Client: A lone methionine stands out in this site, on a largely helical surface of a SAF domain-containing protein from Nitrospirota. I have a minibinder of 82 residues to go with it.

The target is: MSRSCWLPFVLLTIMSWVPPVWGDDDQVFFAVVSAVPKDKMGIPAKVLAEGAVSDLKLIPGDTVAGNPVWRTLEVCHALRIEGAKTAEGVKVLSARVLDASMLPMALQGYAGDCLIKKALEIAPLAD

The starting binder is: QEEEEEEVDEEEIQRLYRELIKLIEKLIRLKKAKKAGDGDSDKKYKKALKRFKKVAKKFKKASGDEAFYRAFIRLYKAFANQ

Modelled complex:
């Protein structure tokens, strides 16, 4: 009676509770902010991922949305991001603003073009 | 037999480009600081602007890139006019 399949059943149940690993919250991404929408729930950016630059959305994780860095994001900000790539973009777990010159070479051209355009909008031409 | 053509120094071109980007970021910051305050920001702004023009000329000489040079000089003029 007491030699029933209780223990093997419990072990199998425990093993089936291990969720599949998906996403990598330790990955580092570099990005240049392309635009800052009012809701800031999906920030368009040029993102270096998998050896290539592509247009992806930066999606704030729960701890990031209220963070001062996120609240004060500006167009052309260079970012170092810790997060995970998803189907729609990059889920951001932390972000830090960099000087644009600290970006990987693949992004520096995009950062320069962005900053030139931004600077011309901020610095009005003479009449 | 002597080559009259200068070799393109890609490392130098990249160094000058990075310096121009840093100067653009600095000029944006200093323009904001001038608007909010005074003093050291005005002196630093003029110094950065002079450096920016100098580095832009070096970049043109090293790269031969007229399009970027015209963009940098347009930017110089915009910052100089306040």

Consultant: Every structure and outcome here comes from computational prediction, with no assay behind it. Each design is compared with the baseline, the best so far. Initially that is your starting binder, which has no reliable pose on the target.

Client: What does Ile28Val do in the binder's first helix?

Consultant: It underperforms in silico. Valine trims a carbon from the side chain, but neither version docks convincingly, so contacts cannot explain the difference.

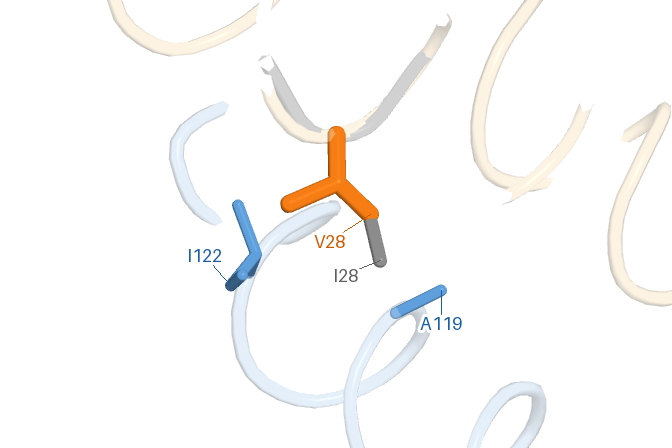
Ile28Val near target Ala119 and Ile122, with the old binder overlaid on the new pose; old side chain gray, new orange, target residues blue. In every panel, a dashed line is a polar contact in that particular model; the discussion ignores those that don't recur across predictions.

Client: And Tyr17Gln + Glu25Ile + Lys31Gln in the first helix, with Phe68Tyr in the third?

Consultant: That combination is expected to reduce affinity. The pose remains uncertain, and no single substitution can be blamed.

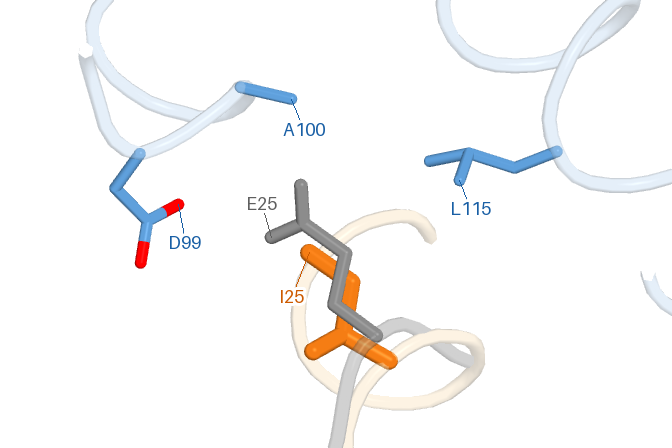
Glu25Ile with target Asp99, Ala100 and Leu115.

Client: What about Ile21Leu, in the first helix?

Consultant: It outperforms the start by a wide margin in silico and becomes the baseline. A credible pose appears, with Leu21 against target Ala100 and Gln108. Leucine is the same size as isoleucine but branches farther from the backbone, which probably suits both the helix and this patch.

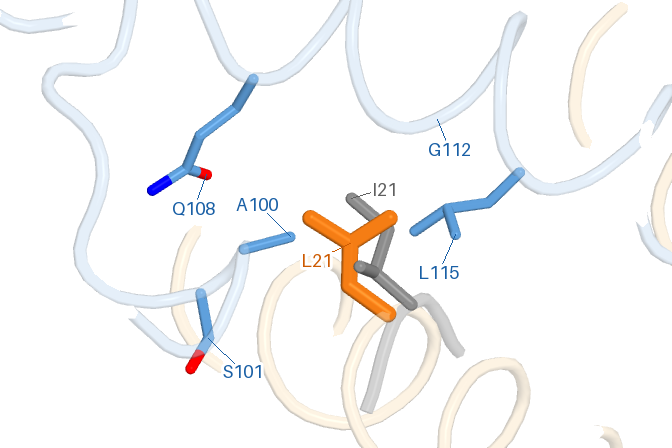
Ile21Leu with target Ala100, Ser101, Gln108, Gly112 and Leu115.

Client: How does Leu75Phe fare in the third helix?

Consultant: It is expected to reduce affinity sharply. Leu75 lies against target Ile116, Ala119 and Leu120, whereas phenylalanine loses Leu120. Binder Tyr17 gains a hydrogen bond and Ile24 reaches target Ile116, but binder Lys31 leaves target Ile122. The ring may be too bulky to let the helices sit as before.

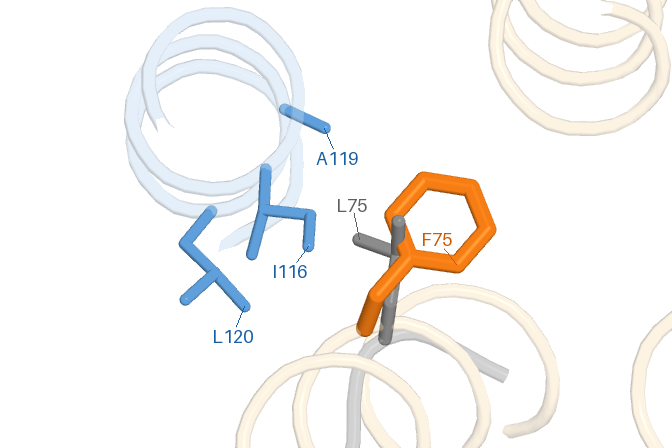
Leu75Phe with target Ile116, Ala119 and Leu120.

Client: And Leu75Val?

Consultant: This is expected to enhance affinity greatly, and it joins Leu21 in the baseline. Valine keeps leucine's partners, while binder Phe68 and Ala71 now meet target Ile116. The smaller side chain seems to let the helix settle closer, outweighing a new approach of binder Lys32 to the like-charged target Lys118.

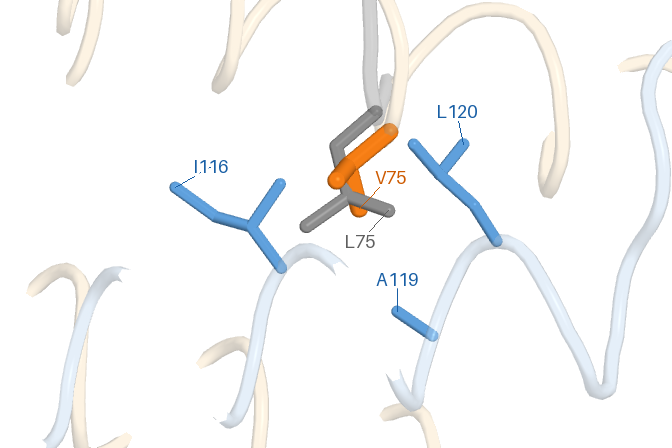
Leu75Val with target Ile116, Ala119 and Leu120.

Client: What happens with Arg18Phe + Glu25Gln + Phe72Met + Arg74Tyr, across both helices?

Consultant: The design underperforms badly in silico, and the pose changes. Previously, binder Arg18 met target Ser101 and Gln108, Glu25 hydrogen-bonded to the backbone of target Ala100, and Arg74 lay against target Leu120. None of their replacements holds a steady contact. Met72 adds target Gly112 and Leu115 to the Ile116 that Phe72 touched, but the individual effects cannot be separated.

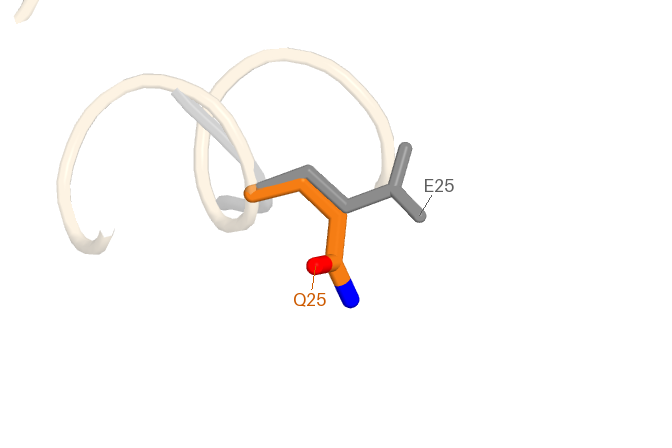
Glu25Gln, with the old binder overlaid on the new pose and no target residue near enough to draw.

Client: What does Leu21Thr do?

Consultant: It is expected to reduce affinity a great deal. Threonine gives up target Ala100 and Gln108 and only grazes Gly112 and Leu115. Binder Lys22 and Phe79 also lose target Ser101 and Ile122, respectively. A short, polar side chain, branched near the backbone like isoleucine, apparently cannot fill leucine's place.

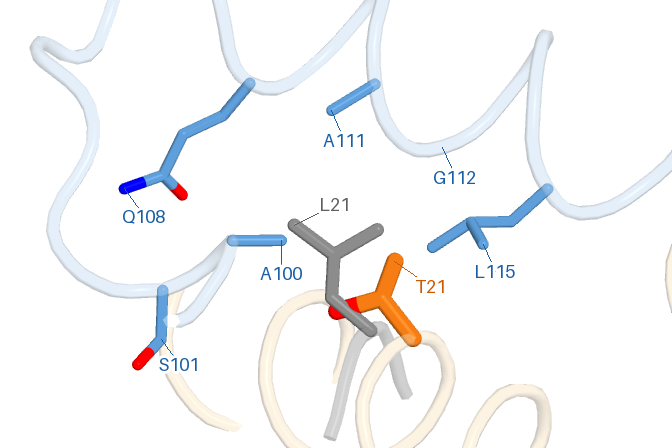
Leu21Thr with target Ala100, Ser101, Gln108, Ala111, Gly112 and Leu115.

Client: And Lys22Glu + Ile24Glu + Arg74Lys + Phe79Trp?

Consultant: It heavily underperforms in silico, with no dependable pose. In the baseline, Lys22 meets target Ser101, Ile24 meets Leu115, Arg74 meets Leu120, and Phe79 covers Ala119, Ile122 and Ala123. Placing a charge against Leu115 or crowding the Phe79 patch could be costly, though neither is tested alone.

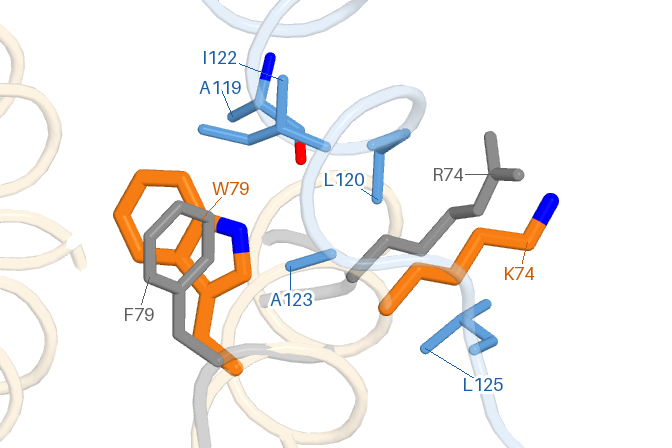
Phe79Trp and Arg74Lys, overlaid on the earlier design's pose, with target Ala119, Leu120, Ile122, Ala123 and Leu125.

Client: How about Ile24Met + Lys31Phe + Arg74Lys + Ala78Ser?

Consultant: Together they are expected to enhance affinity, and all four enter the baseline. In the first helix, Met24 keeps target Leu115 and adds Ile116, while Phe31 takes over lysine's contacts with target Ile122 and Ala123. In the third, Lys74 stays on target Leu120, and Ser78 keeps Ala123 but loses Leu125. Methionine's reach and an uncharged ring on a nonpolar patch are plausible benefits, but the credit belongs to the set.

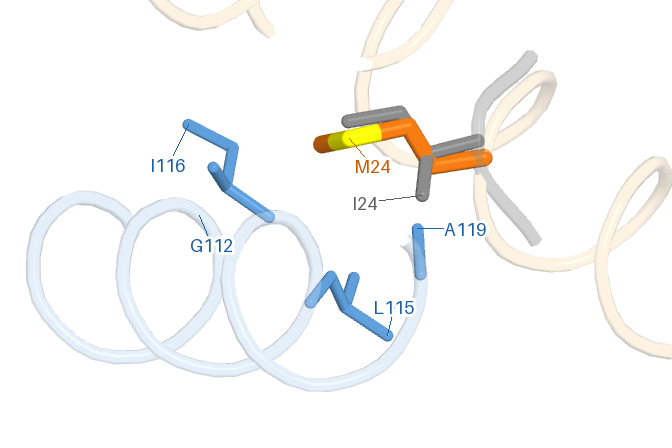
Ile24Met with target Gly112, Leu115, Ile116 and Ala119.

Client: What about Lys77Tyr, in the third helix?

Consultant: Predicted affinity is about the same, so the baseline stands. Both side chains only brush target Leu125, suggesting a position at the rim.

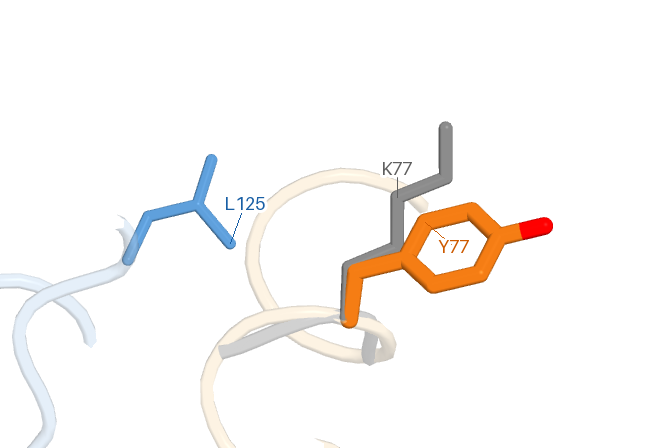
Lys77Tyr with target Leu125.

Client: And Leu21Val + Ala71Tyr + Val75Tyr + Lys77Val?

Consultant: This design underperforms severely in silico. No trustworthy pose remains to show Leu21's old contacts with target Ala100 and Gln108, or those of Ala71 and Val75 with target Ile116. Shortening position 21 and putting a ring at 75 echo earlier losses, and tyrosine at 71 may add crowding. Position 77, beside target Leu125, seems a less likely cause, but none is isolated.

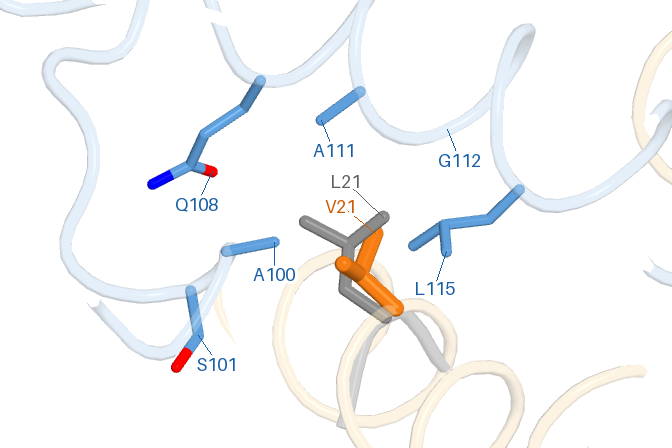
Leu21Val, overlaid on the earlier design's pose, with target Ala100, Ser101, Gln108, Ala111, Gly112 and Leu115.

Client: What does restoring arginine with Lys74Arg do?

Consultant: It performs on a par with the baseline in silico and is not kept. Either residue rests against target Leu120, presumably through its hydrocarbon stem. Arg74Lys therefore probably contributed little to the earlier combined gain.

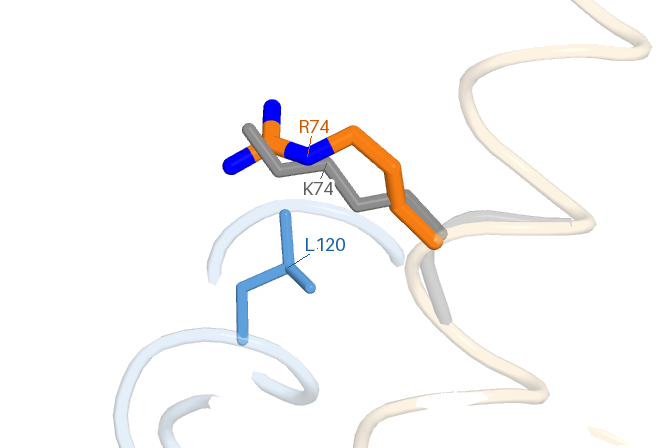
Lys74Arg with target Leu120.

Client: How does Lys22Arg + Ile28Met + Phe68Met + Asn81Thr compare?

Consultant: Expected affinity is essentially unchanged, so the baseline stays. Arg22 adds a hydrogen bond to target Ser101, and Met28 extends from target Lys118 and Ile122 to Leu115 and Ala119 as well. However, Met68 only skims target Ile116, where Phe68 packed, and binder Phe31 loses target Ala123. Position 81 remains in faint contact with target Leu125. Gains and losses may cancel.

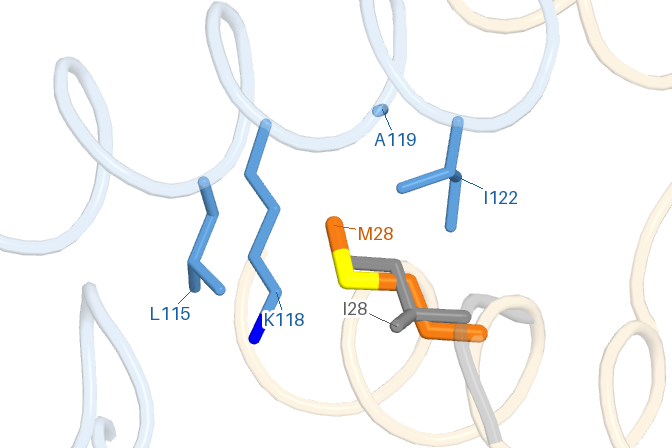
Ile28Met with target Leu115, Lys118, Ala119 and Ile122.

Client: And Arg18His, in the first helix?

Consultant: It is expected to reduce affinity substantially. Histidine keeps target Ser101 and replaces arginine's packing against Gln108 with a hydrogen bond. Although binder Ile28 gains target Ala119, binder Tyr17, Leu21 and Lys22 lose target Gly109, Gln108 and Ser101, respectively. Arginine's long, flexible chain may be what lets its neighbors sit snugly.

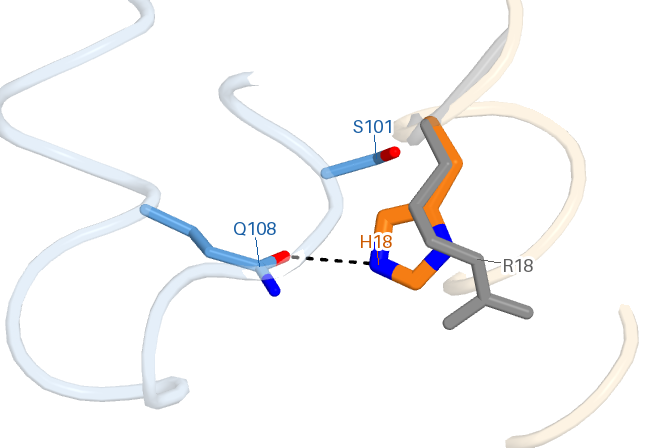
Arg18His with target Ser101 and Gln108, the old binder overlaid on the new pose.

Client: What about Ser78Phe, in the third helix?

Consultant: It underperforms in silico. The ring adds target Leu120 and Pro124 to serine's contact with Ala123, and the first helix gains some packing too. But binder Phe79 and Gln82 both lose target Ala123, and Gln82 loses its hydrogen bond to the backbone of target Pro124. The extra bulk seems to displace the binder's tail.

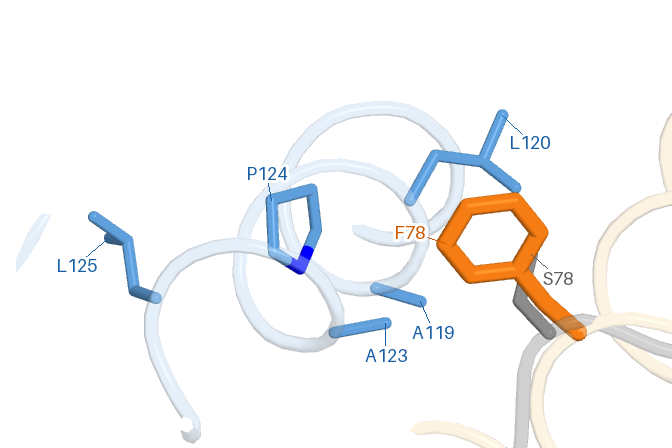
Ser78Phe with target Ala119, Leu120, Ala123, Pro124 and Leu125.

Client: And Asn81Gln, near the end of that helix?

Consultant: Predicted affinity holds about level, and the substitution is not adopted. Where asparagine grazed target Leu125, the longer glutamine packs against it and hydrogen-bonds to the backbone of target Ala126. Binder Gln82 loses its bond to target Pro124, so this looks like an even trade.

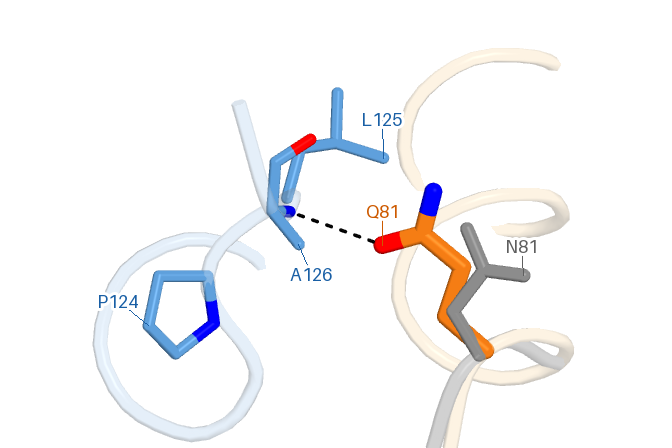
Asn81Gln with target Pro124, Leu125 and Ala126.

Client: Which design is best overall?

Consultant: The one carrying Ile21Leu + Ile24Met + Lys31Phe + Arg74Lys + Leu75Val + Ala78Ser. It far outperforms the start in silico and has a confidently predicted interface.

Its sequence is: QEEEEEEVDEEEIQRLYRELLKLMEKLIRLFKAKKAGDGDSDKKYKKALKRFKKVAKKFKKASGDEAFYRAFIKVYKSFANQ

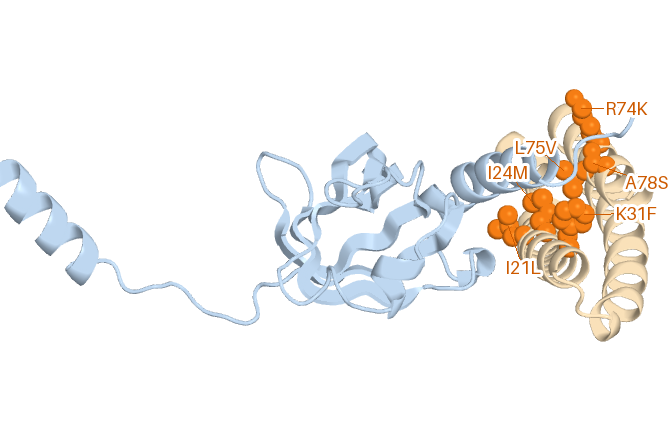
The final complex, with the target pale blue, the binder pale orange and side chains that differ from the start as orange spheres.

Client: So what does this target want from a binder?

Consultant: The predictions favor two helices fitted closely against a mostly nonpolar surface. The clearest preferences are leucine at binder position 21, against target Ala100 and Gln108, and compact valine at 75, against target Ile116, Ala119 and Leu120. Nonpolar binder residues Met24, Ile28, Phe31, Phe68, Ala71, Phe72 and Phe79 cover the target's stretch from Leu115 to Ala123.

Around that core, arginine is favored at binder position 18 and a small residue at 78. In the model, binder Gln14 meets the lone methionine, target Met105. Binder Tyr17, Glu25 and Gln82 hydrogen-bond to the target's backbone, and binder Lys32 pairs with target Glu74, though none of these is tested alone. Binder positions 74, 77 and 81 tolerate the single substitutions tried.

The predictions argue against side chains that branch near the backbone at 21, and against rings at 18, 75 and 78. They also give little reason to add a contact or hydrogen bond that costs neighboring residues their own.